Q: The target is an anti-sigma factor antagonist from Micrococcaceae, possibly one domain of it.
Target sequence: MQFEVEPTGGDGAVIRLSGRLNMIAAPLFRELVTRIVDQEGRTRIVVDLAGTDFMDSTGLGALISGLKTTRLAGGDLRIAQACAGGTCGGHDR
Starting binder: MNKKKKFKKLSEEEKAKIFEKLAEERSKFHFKIASELLNGGDDPEEGKKKIKELMEEFLKKVREAGPPDFPEFKKAVKDIQEAVEELL

Predicted structure:
């Protein structure tokens, strides 16, 4: 379970997740997003899930919490590469 | 009684296969939900409608795969409902 943060532009960041987004990782992810927004002012976040092969309801809740945090700060949160847990969700381009 | 009736008839091997398949479908379901919630358009009504459709499809797959009263399925549905309510 690792998080890599790469700043993008002046107000963005990419968070790369590796491992499982579960009840252990979820609170760490929430704290990381809060930190990026509050201390670095980066409110436009992309969460890269290519290295994430598992997600449960706790992990989903953490992503939703991160979305709320970024939107309250005037930004947004999106995900990329949501195929790691098996068949891709829908027909991504 | 109803949870015991159908699930109890299965051998341990049949239960394990059902559980494994449901775990795979549940993880795929969570990824699909995350994609719709975070990468969907700006229309929350369209997003809620899509989430409902995904939940119904997941429930259908669970019922086709095994007993209709599988306890892990009910917990998964409840957890997703709570996540969607947090968006509202």
């Amino acid at each position: 379970m690792q998080f890599e943060v790469e700043p993008t532009g002046g107000d963005g960041a990419v968070i790369r997740l590796s491992g499982r987004l579960n009840m252990i990782a979820a609170p760490l992810f929430r704290e990381l997003v809060t930190r990026i927004v509050d201390q670095e002012g980066r409110t436009r976040i992309v969460v890269d899930l290519a290295g994430t092969d598992f997600m449960d309801s706790t992990g989903l809740g953490a992503l939703i919490s991160g979305l709320k945090t970024t939107r309250l700060a005037g930004g947004d949160l999106r995900i990329a590469q949501a195929c790691a847990g098996g068949t891709c969700g829908g027909h991504d381009r | 009684m109803n949870k015991k009736k159908k699930f109890k008839k299965l051998s341990e091997e049949e239960k394990a296969k059902i559980f494994e398949k449901l775990a795979e479908e549940r993880s795929k379901f969570h990824f699909k939900i995350a994609s719709e919630l975070l990468n969907g358009g700006d229309d929350p009504e369209e997003g809620k409608k899509k989430i409902k459709e995904l939940m119904e499809e997941f429930l259908k797959k669970v019922r086709e795969a095994g007993p209709p009263d599988f306890p892990e399925f009910k917990k998964a549905v409840k957890d997703i409902q709570e996540a969607v309510e947090e968006l509202l």
All the structures and binding effects discussed here are computed, not measured. The first round makes one substitution, Leu38 to Met, in the binder's helix 2. Leu38 lies against the target's Leu63, Leu77 and Ile79. How does the change fare against the parent, the best design so far?

A: It is a better predicted binder, so Met38 is carried forward. Met38 keeps Leu63 and Leu77, adds the target's Ile64 and Leu67, and gives up its steady contact with Ile79. A plausible reason is that methionine, nonpolar and flexible, suits this greasy patch. As the only change, it earns the credit.

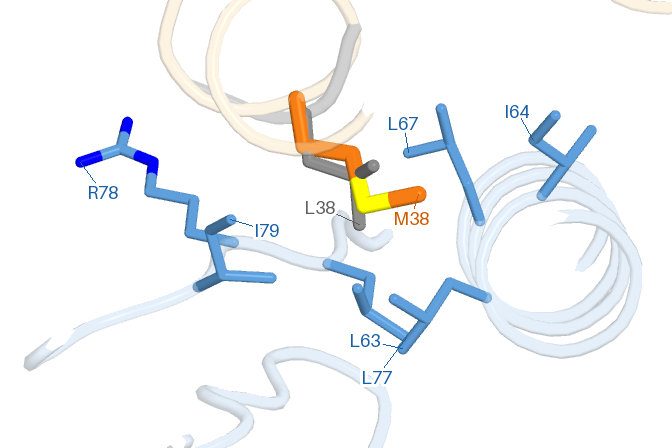
Leu38 to Met, with the old side chain in gray, the new one in orange and the target's Leu63, Ile64, Leu67, Leu77, Arg78 and Ile79 in blue. In every panel, a dashed line is a polar contact in that particular model; the text follows the consensus of the predictions, so the two can differ.

Q: The next round combines Phe31 to Met in helix 2 with Glu46 to Val and Lys52 to Arg in helix 3. Phe31 sits against the target's Leu49, Thr52, Asp53, Phe54 and Met55; the other two touch nothing on the target. What happens?

A: Predicted affinity is essentially unchanged, and the parent stays as it was. Met31 holds on to four of the five contacts, losing Leu49. Elsewhere Met38 gains Ile79, while His30 loses a hydrogen bond to the backbone of Met55 and Leu87 loses Lys68. Methionine is nonpolar, like phenylalanine, which may be why it covers most of the same surface.

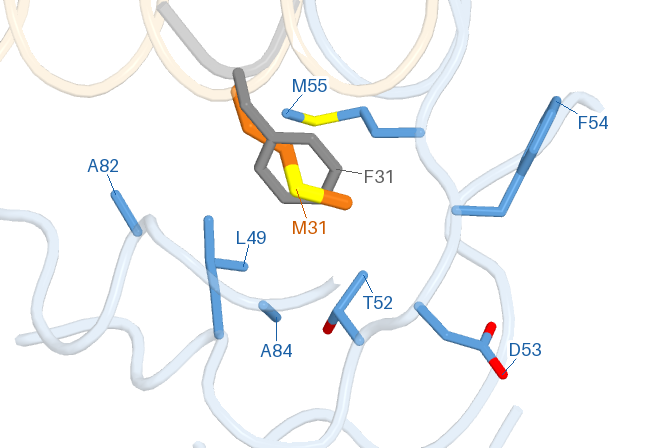
Phe31 to Met, beside the target's Leu49, Thr52, Asp53, Phe54, Met55, Ala82 and Ala84.

Q: Now Phe31 becomes Tyr, together with Lys21 to Pro in helix 2 and Leu87 to Arg in helix 4. Phe31 has the five contacts just described, Leu87 lies against the target's Leu67 and Lys68, and Lys21 has no target contact. Does the trio help?

A: No: it is predicted to bind far more weakly, and the parent is kept. The model no longer places the binder with confidence, so there are no new contacts to interpret. One likely contributor is Pro21, since proline within a helix tends to disrupt it. The three substitutions arrive together, though, so the blame can't be divided.

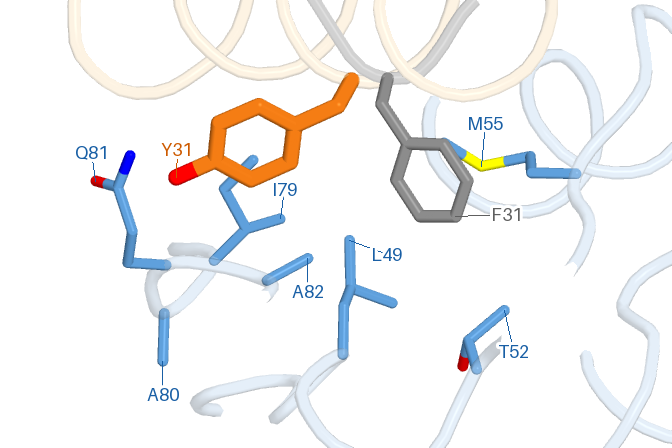
Phe31 to Tyr, with the target's Leu49, Thr52, Met55, Ile79, Ala80, Gln81 and Ala82.

Q: Phe31 to Met returns, this time with Glu24 to Ser and Glu25 to Gln in helix 2 and Glu86 to Ile in helix 4. Glu86 forms a salt bridge with the target's Lys68; Glu24 and Glu25 reach nothing on the target. What is the result?

A: This set underperforms the parent in silico and is not carried forward. Ile86 only grazes Lys68, and the salt bridge is gone. Met31 again misses Leu49, Ile80 lets go of Leu60, and Met38 gains Ile79. Swapping a negative side chain for a neutral one opposite a lysine probably costs something, but no single change is isolated.

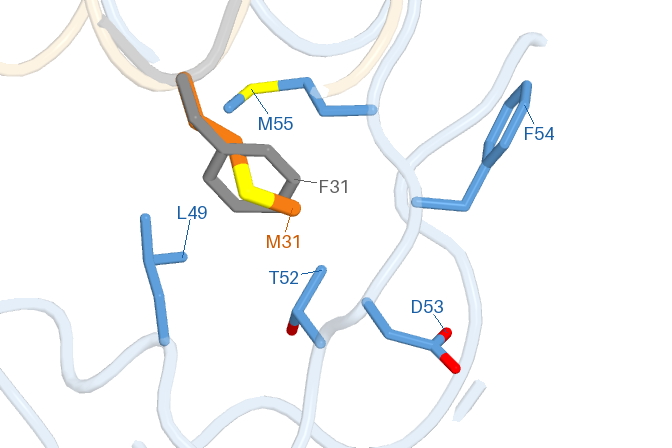
Phe31 to Met, beside the target's Leu49, Thr52, Asp53, Phe54 and Met55.

Q: Three helix 2 substitutions come next: Glu24 to Gln, Phe31 to Ala and Leu37 to Lys. Glu24 is free of the target, Phe31 spans its stretch from Leu49 to Met55, and Leu37 rests on Ile64. Stronger or weaker?

A: Affinity is expected to drop sharply, and the parent remains. The predicted complex is too uncertain for its contacts to be read. A reasonable inference is that the interface misses nonpolar bulk: alanine is much smaller than phenylalanine, and lysine brings a charge to where leucine met an isoleucine. The round doesn't show which loss matters more.

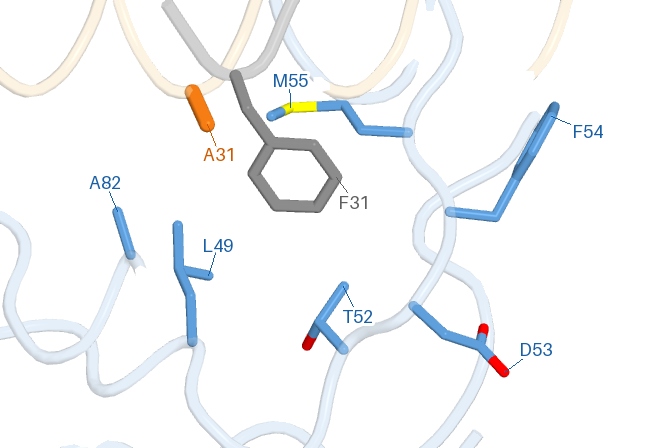
Phe31 to Ala, with the variant laid onto the earlier design's pose near the target's Leu49, Thr52, Asp53, Phe54, Met55 and Ala82.

Q: A single substitution follows in helix 4, Leu87 to Val. Leu87 lies against the target's Leu67 and Lys68. Does trimming it matter?

A: It does: Val87 outperforms the parent in silico and joins it. Both contacts survive, and the backbone of Val87 now also hydrogen-bonds to the target's Arg71. Valine stays nonpolar but is smaller, which may suit this spot. Nothing else changes in the sequence, so the predicted gain belongs to this position.

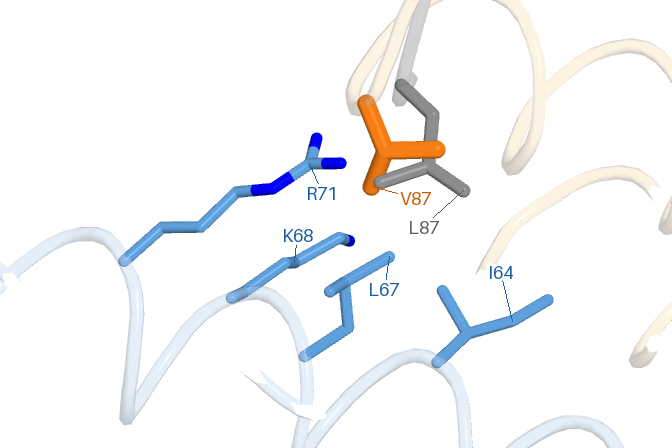
Leu87 to Val, with the target's Ile64, Leu67, Lys68 and Arg71.

Q: The next pair is Lys52 to Arg in helix 3 and Phe70 to Tyr in the loop before helix 4. Neither old side chain touches the target. Do they have any effect?

A: Together they make a poorer predicted binder, so neither is kept. Both positions remain off the target, yet contacts shift elsewhere. His30 gains a hydrogen bond to the backbone of Ser57, and Asp79 gains bonds to that residue's backbone and side chain. Against that, Glu86 loses its salt bridge with Lys68, Ile80 loses Leu60 and Val87 loses Leu67. Those losses may outweigh the new bonds.

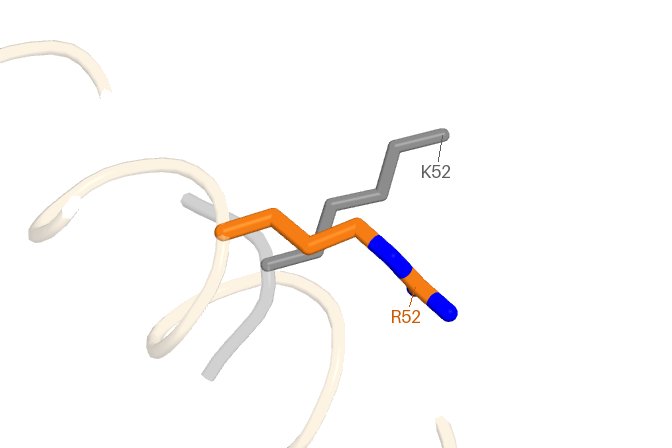
Lys52 to Arg, where no target residue is close enough to be drawn.

Q: Four substitutions now arrive at once: Ser27 to Glu and Phe31 to Met in helix 2, Ala83 to Phe and Glu86 to Arg in helix 4. Ser27 touches the target's Phe54 and hydrogen-bonds to the backbone of Met55. Phe31 has its usual five contacts, Ala83 meets Ile64, and Glu86 pairs with Lys68. What do the predictions say?

A: They put this design far below the parent, as a much poorer predicted binder, and none of the four is kept. No trustworthy pose comes out. Arg86 probably hurts, because it sets a positive charge near the positive Lys68 in place of a negative one. Still, every one of these positions had a contact to lose, and the effects can't be separated.

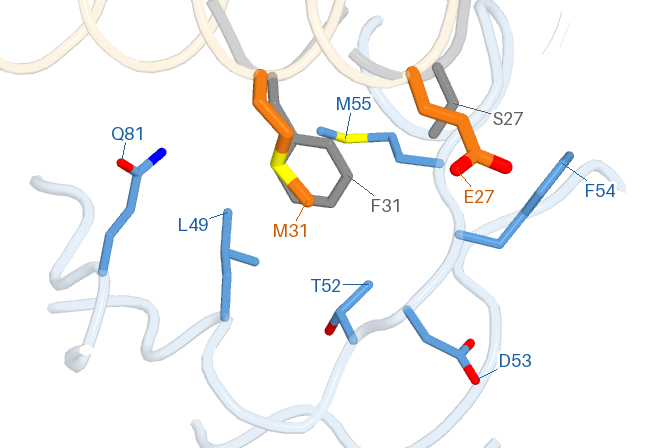
Ser27 to Glu and Phe31 to Met, near the target's Leu49, Thr52, Asp53, Phe54, Met55 and Gln81.

Q: Glu20 to Ala stands alone in the following round. Glu20 is in helix 2 and makes no contact with the target. Is there a change?

A: Hardly any: the variant is predicted to bind about as well as the parent, which stays in place. Ala20 makes no target contact either. The simplest reading is that a side chain outside the interface can lose its charge here at little predicted cost.

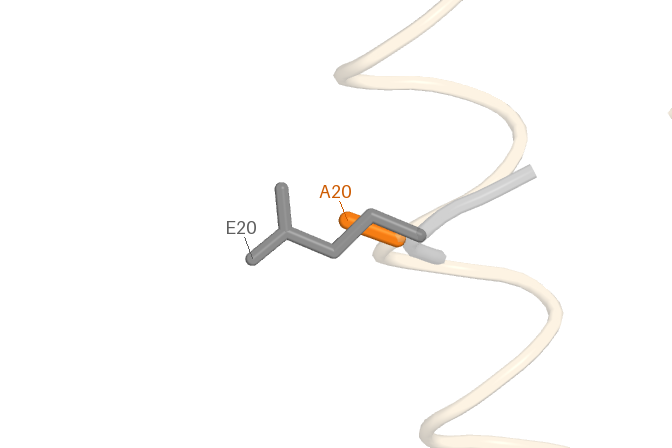
Glu20 to Ala, where no target residue is close enough to be drawn.

Q: Two helix 2 positions change next, His30 to Thr and Ser35 to Leu. His30 hydrogen-bonds to the backbone of the target's Met55 and lies against Met55, Asp56, Ser57 and Leu60. Ser35 just brushes Ile79. Is this an improvement?

A: The pair is predicted to bind worse than the parent, and both changes are dropped. Leu35 does settle against Ile79, and Ile80 gains Ser57. But Thr30 loses the hydrogen bond and its contact with Ser57, while Val87 loses Leu67 and its backbone bond to Arg71. The smaller threonine may simply not replace what histidine does, although Leu35 could share the blame.

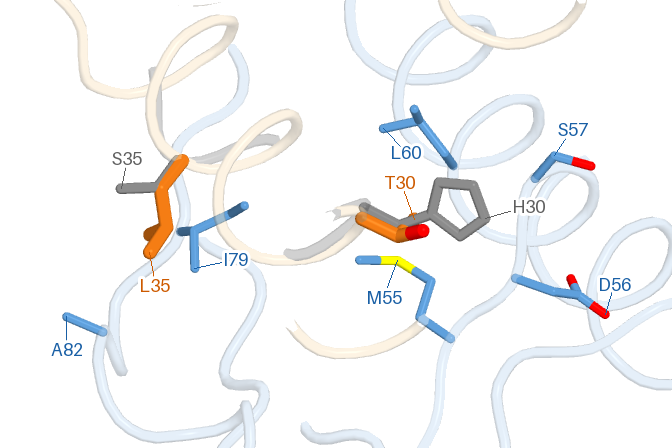
His30 to Thr and Ser35 to Leu, with the target's Met55, Asp56, Ser57, Leu60, Ile79 and Ala82.

Q: A scattered set follows: Lys8 to Ala in helix 1, Ser35 to Ala in helix 2, and Lys74 to Leu and Ala83 to Asp in helix 4. Lys8 and Lys74 are clear of the target, Ser35 brushes Ile79, and Ala83 touches Ile64. How do they do together?

A: The set is expected to enhance affinity, and all four become part of the parent. The contacts hardly move: Ala35 still brushes Ile79, Asp83 still touches Ile64, and positions 8 and 74 stay clear. They therefore don't explain the gain, and it can't be assigned to any one substitution.

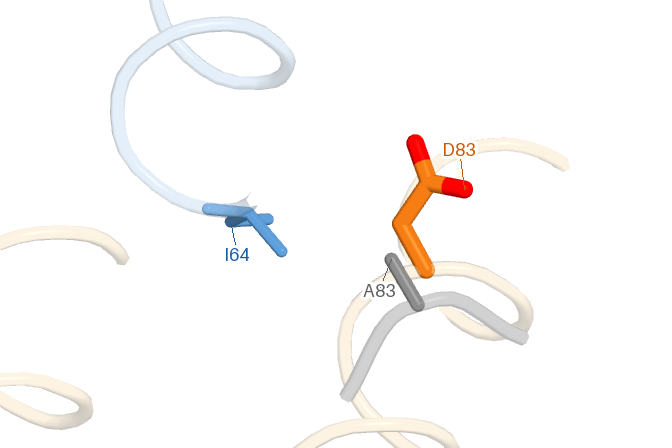
Ala83 to Asp, beside the target's Ile64.

Q: Then come Lys28 to Thr, His30 to Arg and Ile33 to Val in helix 2, with Val87 to Glu in helix 4. Lys28 has no target contact. His30 keeps its hydrogen bond and contacts around Met55, Ile33 lies on Leu60, and Val87 touches Ile64, Leu67 and Lys68 while its backbone bonds to Arg71. What is the outcome?

A: Predicted binding falls a long way, and the parent is unchanged. Once more the model can't settle on a pose, so the new side chains' contacts are unknown. Glu87 is a likely problem, as it puts a charge where a nonpolar side chain met Ile64 and Leu67. Three other changes accompany it, so this remains a suspicion.

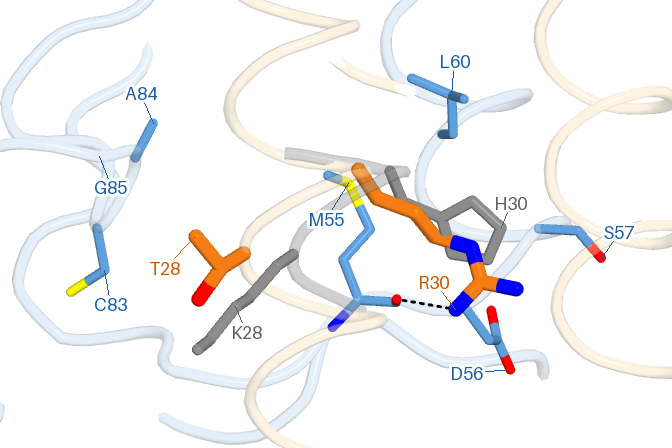
Lys28 to Thr and His30 to Arg, near the target's Met55, Asp56, Ser57, Leu60, Cys83, Ala84 and Gly85.

Q: Met1 to Ser, in the leading loop, is paired with Ala23 to Gly in helix 2. Neither residue touches the target. Does the pair register at all?

A: Yes, as a better predicted binder than the parent, and both substitutions are carried forward. Ser1 and Gly23 make no target contacts themselves. The one listed difference is that Phe31 now also reaches the target's Ala84. That is thin evidence for a cause, so the gain is best left unexplained.

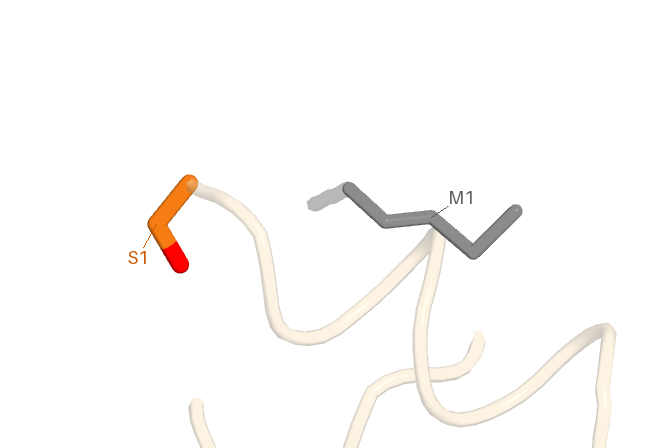
Met1 to Ser, with the old binder laid onto the new pose and no target residue close enough to be drawn.

Q: Phe70 to Tyr comes back, now with Arg26 to Gly in helix 2 and Phe73 to Gln in helix 4. None of the three old side chains touches the target. Does the new company change anything?

A: This time the design is predicted to bind more tightly than the parent, and all three changes are kept. Gly26 just reaches Met55, while Tyr70 and Gln73 stay off the target. Asp83, already in the parent, now forms a salt bridge with Lys68, and Glu86 lies against that lysine too; Phe31 gives up Ala84. The added pairing of opposite charges may help, but which substitution prompts it is unclear.

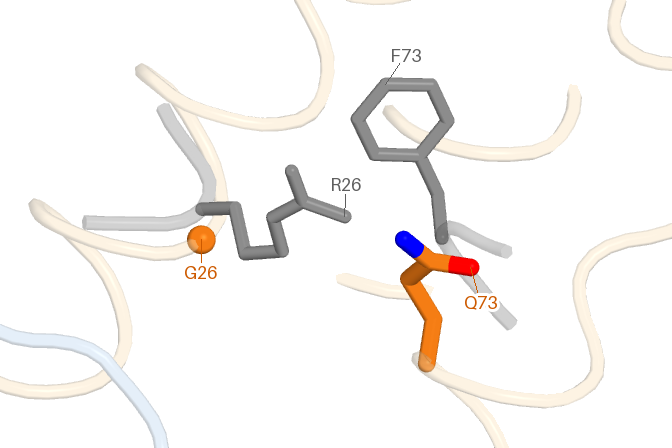
Arg26 to Gly and Phe73 to Gln, where no target residue is close enough to be drawn.

Q: Next is Pro71 to Glu alone, near the start of helix 4. Pro71 has no target contact. Does it matter?

A: The variant underperforms the parent in silico, so Pro71 stays. Glu71 doesn't touch the target either, and no contact change explains the drop. Proline is often well tolerated at the start of a helix, so its loss may affect the binder's own fold, but that is only an inference.

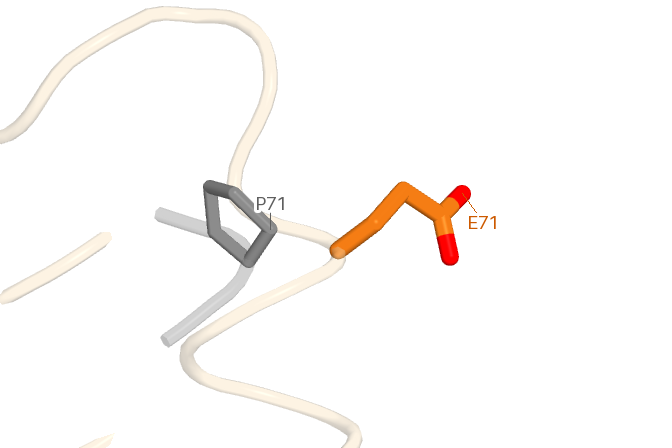
Pro71 to Glu, where no target residue is close enough to be drawn.

Q: Another lone substitution, Ala16 to Lys, falls in helix 2, again away from the target. What does the added charge do?

A: Very little. The design is on a par with the parent in predicted binding, and Ala16 is retained. Lys16 makes no target contact, which fits the small effect.

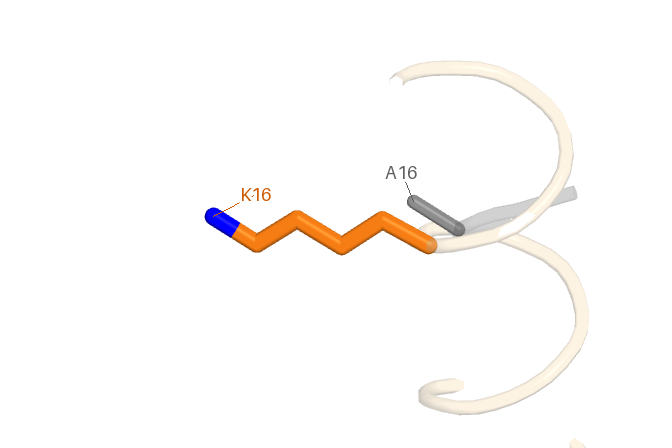
Ala16 to Lys, where no target residue is close enough to be drawn.

Q: Phe19 to Leu and Lys21 to Glu in helix 2 are joined by Ala76 to Lys in helix 4. The first two positions are off the target, and Ala76 just grazes Ser57. Is the trio worth keeping?

A: Not by these predictions: it is expected to reduce affinity, and the parent stands. Lys76 makes a fuller contact with Ser57, while Leu19 and Glu21 remain off the target. The extra contact clearly doesn't bring a net gain, and the contacts don't show which change is responsible.

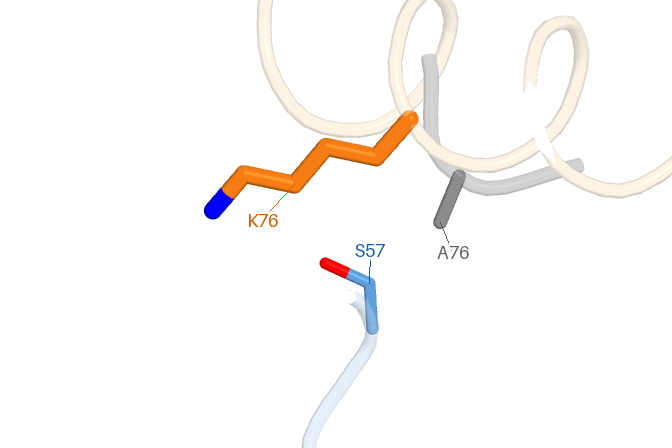
Ala76 to Lys, beside the target's Ser57.

Q: Which design is the overall best, and how does it compare with the start?

A: It is the parent from the round that brought in Gly26, Tyr70 and Gln73, and it is a far better predicted binder than the starting design.
Best design: SNKKKKFAKLSEEEKAKIFEKLGEEGSKFHFKIAAELMNGGDDPEEGKKKIKELMEEFLKKVREAGPPDYPEQLKAVKDIQEDVEEVL

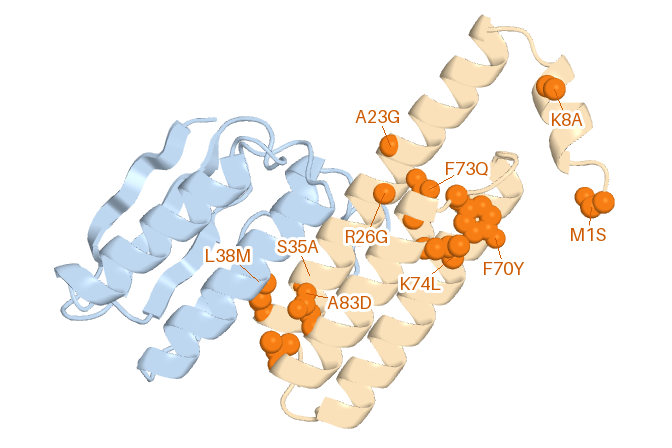
The whole final complex, with the target in pale blue, the binder in pale orange and the side chains that differ from the start as orange spheres.

Q: What, then, does this target want from a binder?

A: The predictions favor a helix 2 that is nonpolar where it meets the target. Phe31 is the broadest contact: Met merely matches it in one set, and sets with Met, Tyr or Ala otherwise do worse. Met38 has the clearest support in this helix, having been changed alone. Leu37 and Ile33 also look worth keeping nonpolar, though their replacements were only tried in company.

Polar side chains have their place too. His30 and Ser27 hydrogen-bond to the backbone of Met55, and Asn39 to that of Ile79. Sets replacing His30 or Ser27 do worse; Asn39 is never changed.

In helix 4, a small nonpolar residue is favored at 87, where Val beats Leu on its own and the sets with Arg or Glu fare badly. Acidic side chains at 83 and 86 suit the target's Lys68, though that support comes from combined changes.

The predictions advise against charge at 37 or 87, a positive residue at 86, and, more tentatively, proline inside helix 2. Positions off the target aren't all free to vary: 16 and 20 tolerate change, but Pro71 does not. Nor is an added contact a gain in itself, as the sets with Leu35 and Lys76 show.